# Designing a minibinder for an amidohydrolase-related protein

A tryptophan on a short helix marks this site, with a loop on one side and the edge of a β-strand on the other. The target is an amidohydrolase-related domain-containing protein from a bioreactor metagenome, and the binder has 63 residues. All structures and outcomes here come from computation, not from experiment.

Target: MTAKVAQQYTSPATWRKVLEHYPTLRLDFAHYGKQYNPLAKPPLKALLENTITSEPWFKEIILLMQEYPNIFADFSFTGTDPRFYDQLKQYVDSIEDRQLAGTIMSRSLFGSDFTVNLSKVESYSNYLRIFEASPFSDEEIDGFARQNPMAFLRLDTPTAR

Starting binder: MPKIYRTSENSPISSSASKRARKFVKDARKFLTGEFALTIYEYDDGEFNVVVDSTPEAIKRAN

A model of the two together, with the target as the first chain:
Amino acid sequence: MTAKVAQQYTSPATWRKVLEHYPTLRLDFAHYGKQYNPLAKPPLKALLENTITSEPWFKEIILLMQEYPNIFADFSFTGTDPRFYDQLKQYVDSIEDRQLAGTIMSRSLFGSDFTVNLSKVESYSNYLRIFEASPFSDEEIDGFARQNPMAFLRLDTPTAR
Amino acid sequence: MPKIYRTSENSPISSSASKRARKFVKDARKFLTGEFALTIYEYDDGEFNVVVDSTPEAIKRAN
Repeated sequence: MTAKVAQQYTSPATWRKVLEHYPTLRLDFAHYGKQYNPLAKPPLKALLENTITSEPWFKEIILLMQEYPNIFADFSFTGTDPRFYDQLKQYVDSIEDRQLAGTIMSRSLFGSDFTVNLSKVESYSNYLRIFEASPFSDEEIDGFARQNPMAFLRLDTPTAR
Repeated sequence: MPKIYRTSENSPISSSASKRARKFVKDARKFLTGEFALTIYEYDDGEFNVVVDSTPEAIKRAN
């Protein structure tokens, strides 16, 4: 199964037309848009050897985050590989535009209630362990695991003014 | 609490869904190309949260 299978599936960029009609839509892209080949063997989990931050769909999501205020992406499936967290941290640390870096950090979600039962190869406890051992600071981990999901789910109490 | 709907290209949204949710899905199907699986959260004020998963495994589960 190849790039042809990836073309069968809706890319992040196609959501622009939906967002034009629903500009306040809160949209979460599962797996940071990572396409998983369903015909790959279980050892193909190691085929996440491509840098996820160089994938076209990852880049499309980042562009959407710049253009729209309510675009999110989550770590389901991809966060079962600790290299994902290393790659994401390297990517964010390398960004010259620090406002964009802050946007990515505030729109990234740890949580599996959106996309449960990703692959049978990973358990939730393993997913959590890998996340907690990631190179992110405690504040950044609290952002991904609590603050950002609360914002996405409209559970952050609006600042009373 | 939001109402929660699931749909995919080949699995229509529940017939009991609100008019707003059905219109959203209709618009999404017009604009999006390819296959997807959506979880849609509809809030009382008519706003939506959507989780999209375009992996083959998620689409099979939604179908």

Each trial swaps one or two binder residues and is compared with the reference, the best design so far. A swap carries forward only when its design becomes the reference.

## The second helix, the loop and the strands

What does Arg61Glu do in the binder's second helix, where arginine only grazes target Val116 and Asn117?

Prediction: Binding is essentially unchanged. Glutamate finds no lasting contact, so this position probably contributes little.

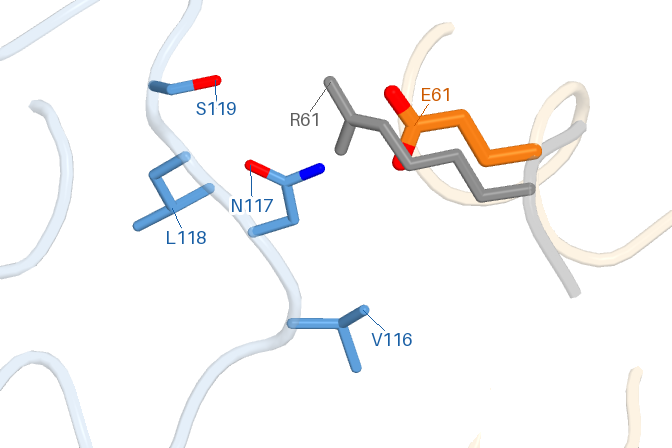
Arg61Glu near target Val116 and Asn117, with the old side chain gray, the new one orange and target residues blue. Here and below, any dashes link polar atoms that lie close in one sampled model; some don't hold up in repeat predictions, and the text doesn't count them.

What follows from Gly34Thr, in a binder loop where the glycine backbone hydrogen-bonds to target Thr10?

Prediction: Predicted affinity holds steady. Threonine adds hydrogen bonds to the target's Gln8 backbone, but binder Phe24 and Leu32 lose contact with target Val18, perhaps offsetting the gain.

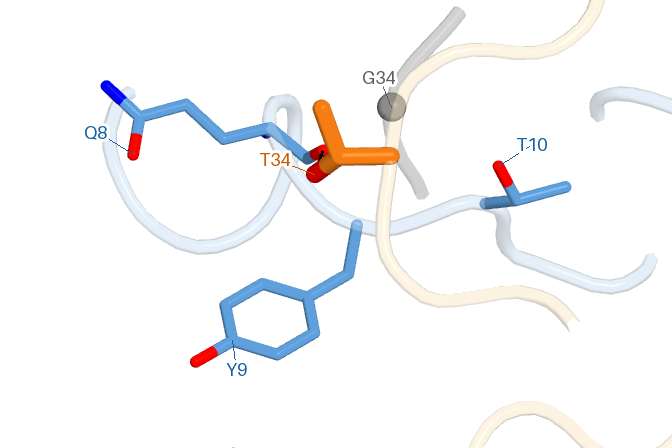
Gly34Thr beside target Gln8, Tyr9 and Thr10.

How does Leu38Asp fare in the binder's second strand, where leucine rests against target Trp15?

Prediction: No real change in affinity is expected. Aspartate hardly reaches the ring, suggesting that this hydrophobic contact is dispensable.

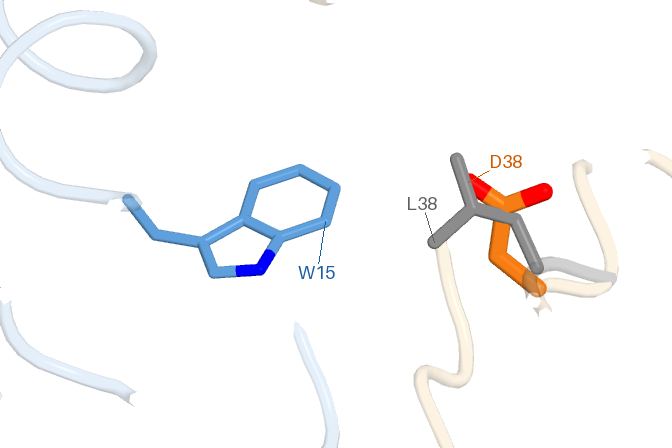
Leu38Asp next to target Trp15.

What about Asn49Ser in the binder's third strand? Asparagine lies against target Arg26 and Phe152, and hydrogen-bonds to the target's Phe152 backbone and Arg154.

Prediction: The swap is predicted to boost binding, and this design becomes the reference. Serine keeps the Phe152 contacts and releases both arginines. Binder Tyr41 and Tyr43 now meet target Leu153, and binder Asp45 forms a salt bridge with target Arg154. The smaller side chain may let its neighbors settle closer.

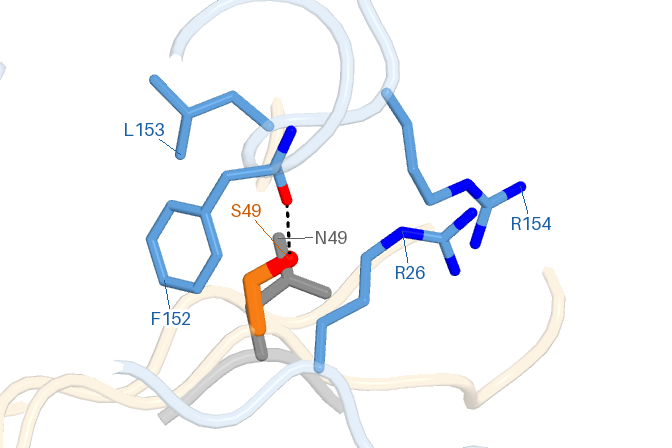
Asn49Ser among target Arg26, Phe152, Leu153 and Arg154.

## Around the target's Thr10 and Trp15

What happens with Leu32Glu + Leu38Phe? Binder Leu32 nestles among target Thr10, Thr14, Trp15 and Val18, while Leu38 touches Trp15.

Prediction: Predicted binding is weaker. Glu32 hydrogen-bonds to target Thr14 and the Trp15 backbone but leaves Val18, Phe38 has no stable contact, and the binder loop loses several backbone hydrogen bonds. A charge in this largely hydrophobic spot is a plausible cause, though neither swap is tested alone.

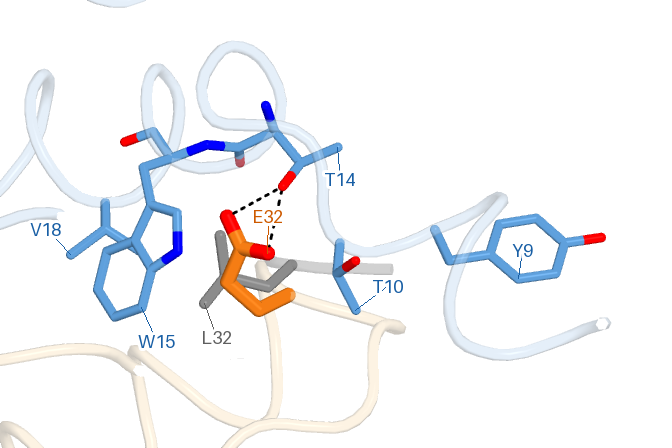
Leu32Glu among target Thr10, Thr14, Trp15 and Val18.

How does Thr33Tyr affect the binder loop, where threonine's backbone hydrogen-bonds to target Thr10?

Prediction: Affinity is expected to stay level. Tyrosine retains that bond, which needs no particular side chain, and adds contact with target Thr14 to little effect.

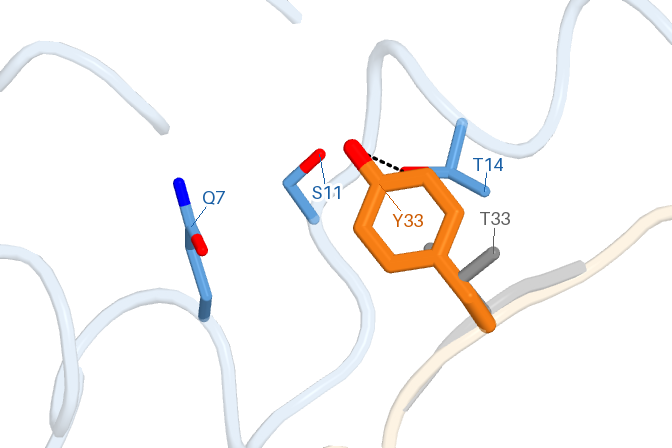
Thr33Tyr near target Gln7, Ser11 and Thr14.

What comes of Gly34Asp + Ser49Ala? The glycine backbone bonds to target Thr10, and serine touches target Phe152 and bonds to its backbone.

Prediction: Predicted affinity falls. Asp34 lies against target Gln8, Tyr9 and Thr10, while binder positions 34, 35 and 54 each lose a hydrogen bond to Thr10. Ala49 touches target Arg26 and Phe152 but has no hydroxyl for bonding. The disturbed loop, the missing hydroxyl or both could be responsible.

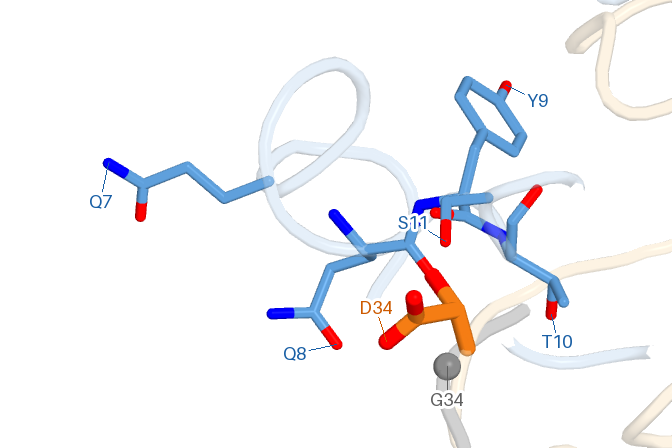
Gly34Asp beside target Gln8, Tyr9 and Thr10.

Where does Phe31Tyr + Glu35Pro lead? Phe31, in the binder's first helix, contacts target Lys17, Val18 and His21. Glu35, in the loop, pairs its backbone with target Gln8 and Thr10 and touches Tyr9.

Prediction: Predicted binding is about as strong as before. Tyr31 keeps only target Lys17, and Pro35, lacking a backbone NH, merely brushes Thr10. The contacts do not explain why these losses are tolerated.

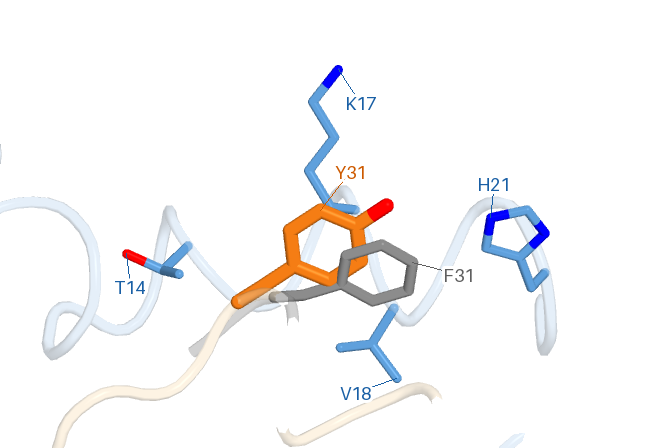
Phe31Tyr near target Lys17, Val18 and His21, with the old binder overlaid on the new pose.

What does Glu35Gln do, given that glutamate pairs its backbone with target Gln8 and Thr10 and also bonds to Gln8 through its side chain?

Prediction: Expected affinity hardly moves. Glutamine preserves the backbone pairing and drops the side-chain bond, so the charge appears unnecessary.

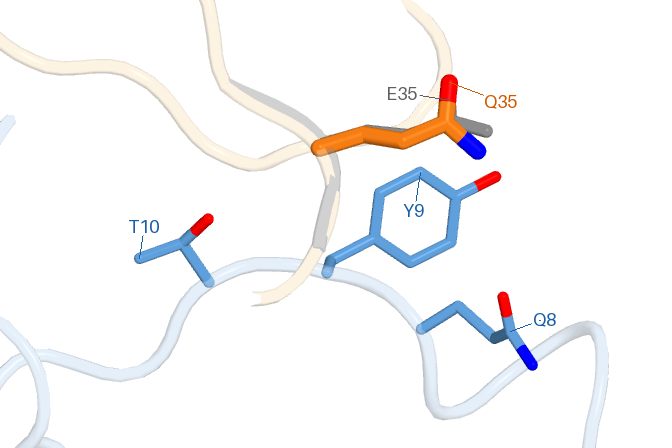
Glu35Gln alongside target Gln8, Tyr9 and Thr10.

## The Leu153 patch and outlying positions

What is the effect of Tyr41Phe in the binder's second strand, where tyrosine leans on target Leu153?

Prediction: The design is predicted to match the reference. Phenylalanine makes the same contact, so the hydroxyl seems to add little.

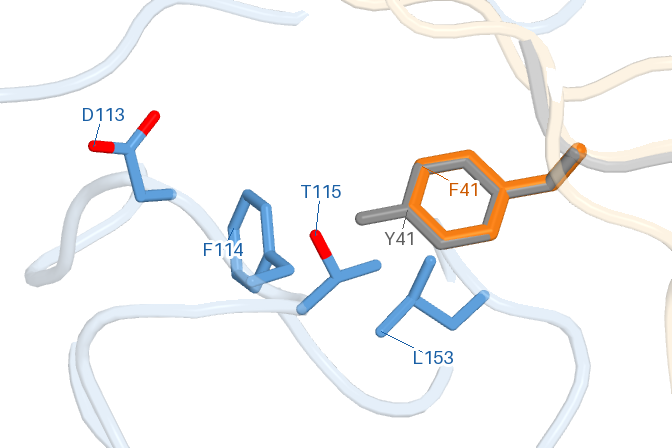
Tyr41Phe near target Phe114 and Leu153.

What about Lys19Pro + Ala21Val, at two positions in the binder's first helix with no lasting target contact?

Prediction: Predicted affinity stays put. Neither new residue engages the target, and contacts shift modestly along the binder's third strand. Proline can disrupt a helix, but no cost shows here.

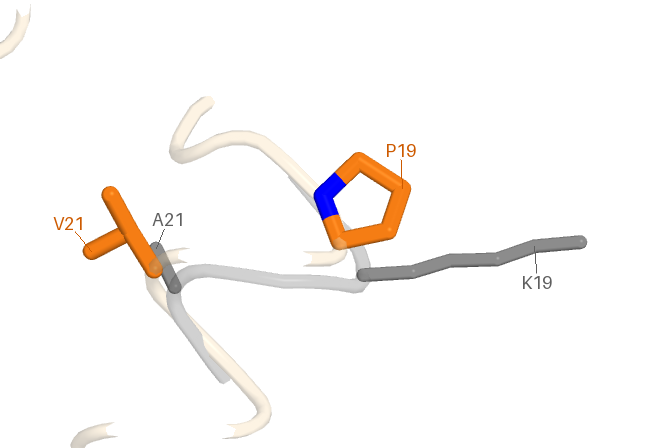
Lys19Pro + Ala21Val, with no target residue near enough to draw.

How does Tyr41Ile fare, replacing the ring that rests on target Leu153?

Prediction: Binding is expected to be much the same. Isoleucine scarcely reaches Leu153, suggesting that this contact is optional.

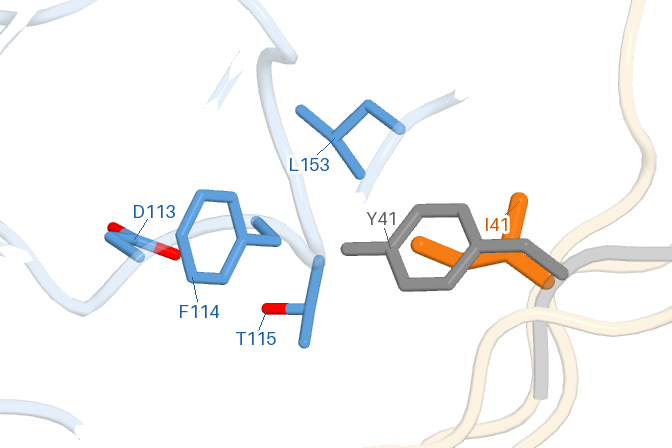
Tyr41Ile near target Phe114 and Leu153.

What results from Glu9Ser + Ser54Thr? Binder Glu9 has no lasting target contact. Ser54, just past the third strand, hydrogen-bonds to the target's Thr10 backbone and, through its own backbone, to target Gln35.

Prediction: The pair is expected to enhance affinity, and both swaps enter the reference. Ser9 remains out of contact. Thr54 trades the Thr10 bond for close packing against that residue and gains a side-chain bond to target Gln35. Its extra methyl group may improve the fit, although a contribution from Ser9 cannot be excluded.

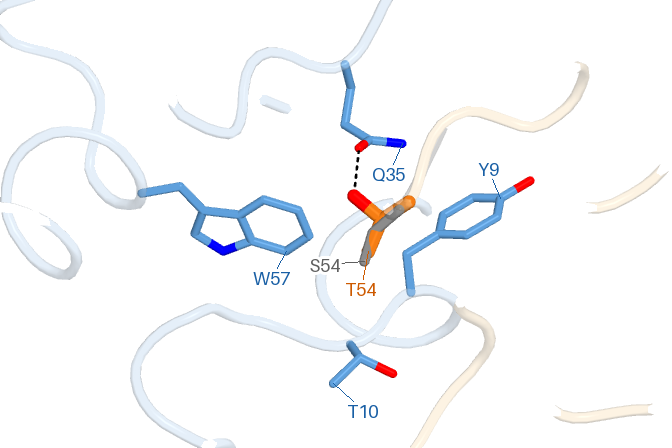
Ser54Thr among target Tyr9, Thr10, Gln35 and Trp57.

## Across the helix face and strand edge

What does Phe31Met + Arg61Asn bring? Phenylalanine covers target Lys17, Val18 and His21, and in the current reference arginine hydrogen-bonds to target Thr115.

Prediction: Predicted binding is neither stronger nor weaker. Met31 covers the same three residues, while Asn61 loses touch with the target. A flexible hydrophobic chain can apparently stand in for the ring.

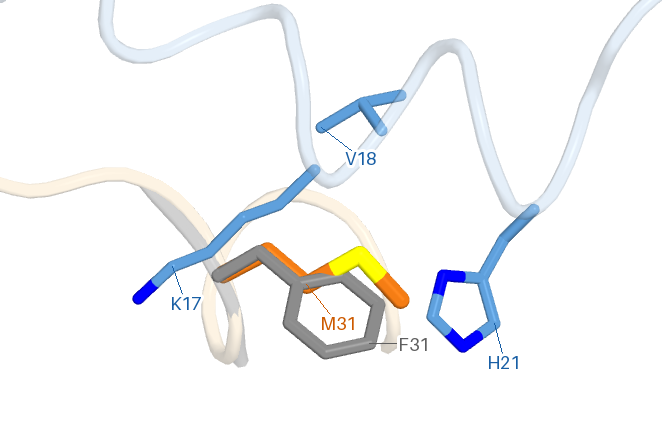
Phe31Met against target Lys17, Val18 and His21.

What happens with Tyr43Arg in the binder's second strand? Tyrosine lies against target Leu153 and Arg154 and bonds to the Leu153 backbone.

Prediction: Predicted affinity is comparable. Arginine keeps the packing, loses the bond and brings positive charge close to target Arg26 and Arg154. Nearby binder Asp45 and Glu47 may soften the repulsion.

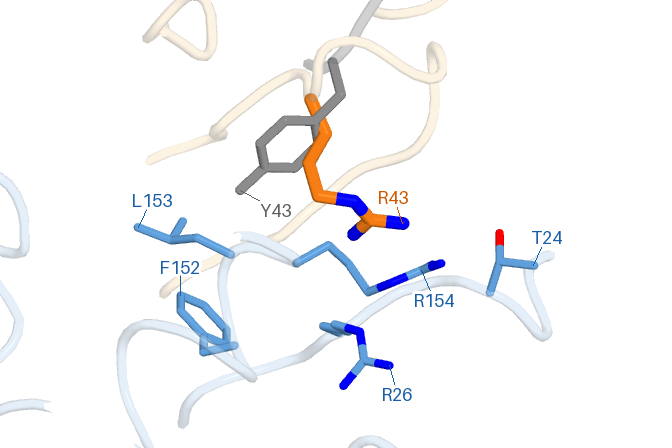
Tyr43Arg near target Arg26, Leu153 and Arg154.

How about Val52Ile in the binder's third strand? Valine touches target Trp15 and Phe29 and pairs its backbone with target Asp28 and Ala30.

Prediction: The swap is predicted to leave binding as it is. Isoleucine retains these contacts and also reaches target Leu27. Both side chains are β-branched and hydrophobic, which probably makes them interchangeable here.

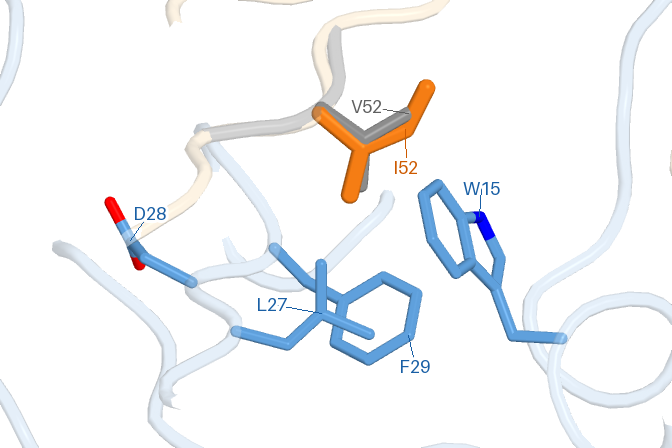
Val52Ile among target Trp15, Leu27, Asp28 and Phe29.

What follows from Thr33Ile + Glu35Trp? Both loop residues bond through their backbones to target Thr10, and Glu35 also engages target Gln8 and Tyr9.

Prediction: No clear shift in affinity is expected. The backbone bonds survive, and Trp35 lies along target Gln8 and Tyr9. These positions seem largely indifferent to their side chains.

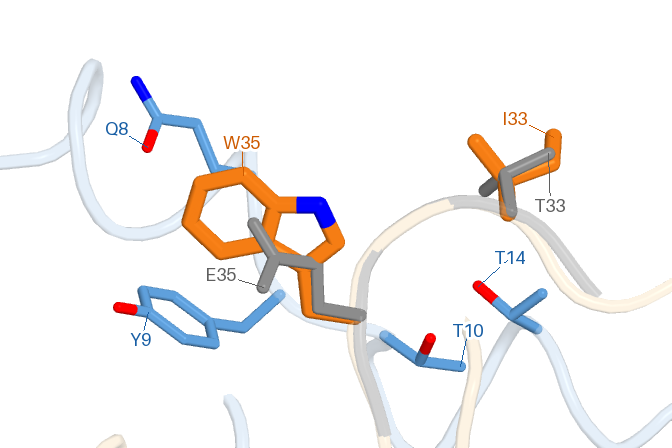
Thr33Ile + Glu35Trp near target Gln8, Tyr9, Thr10 and Thr14.

What does Ser49Val + Glu57Trp do? Serine bonds to the target's Phe152 backbone, and glutamate, in the binder's second helix, touches target Pro38.

Prediction: Predicted affinity remains near that of the reference. The new tryptophan contacts target Tyr36, Pro42 and Phe77 and hydrogen-bonds to target Asn117. Val49 touches target Arg26 and Phe152 without the bond, and binder Tyr41 and Tyr43 lose their packing against target Leu153. Gains and losses may cancel.

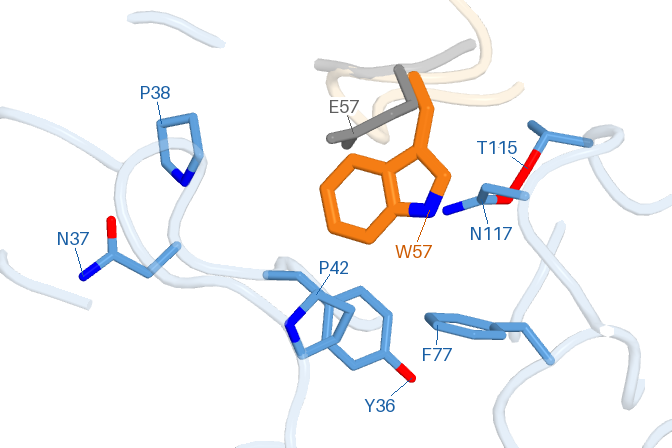
Glu57Trp among target Tyr36, Pro38, Pro42, Phe77 and Asn117.

## What this target wants

The best design carries Glu9Ser + Asn49Ser + Ser54Thr. Its predicted binding is far stronger than that of the starting binder, and its interface is modelled with confidence.

Final binder: MPKIYRTSSNSPISSSASKRARKFVKDARKFLTGEFALTIYEYDDGEFSVVVDTTPEAIKRAN

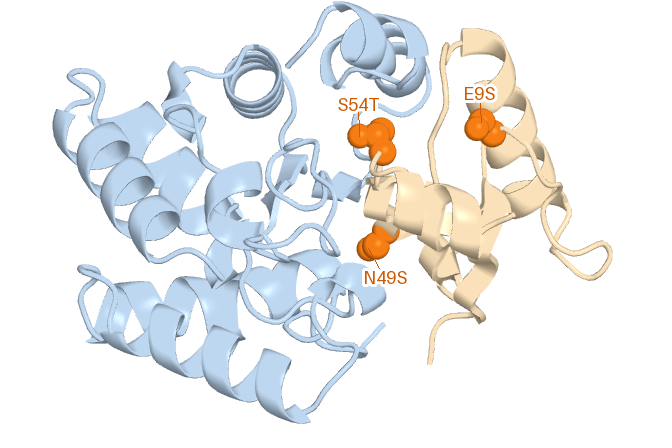
The whole final complex, target pale blue and binder pale orange, with side chains that differ from the start as orange spheres.

The predictions favor a binder strand whose positions 48, 50 and 52 pair backbones with target Arg26, Asp28 and Ala30, with valine or isoleucine at 52 facing target Trp15. They favor small hydroxyl-bearing residues on and just past that strand: serine at 49, by target Phe152, and threonine at 54, between target Thr10 and Gln35. Serine is the only swap shown to help on its own, since threonine arrives together with Ser9.

Against the target's helix, the modelled interface uses leucine at binder position 32 and accepts phenylalanine, methionine or tyrosine at 31. The adjoining binder loop holds target Gln8 and Thr10 mainly through its backbone, leaving the side chains at 33 and 35 free to vary. Binder positions 41, 43 and 61 are also forgiving.

The combinations to avoid are Leu32Glu + Leu38Phe and Gly34Asp + Ser49Ala, both predicted to diminish binding. Each puts an acidic residue at loop position 32 or 34, which argues for keeping those two uncharged, though the partner swaps may share the blame. Extra contacts alone do not reliably raise predicted affinity.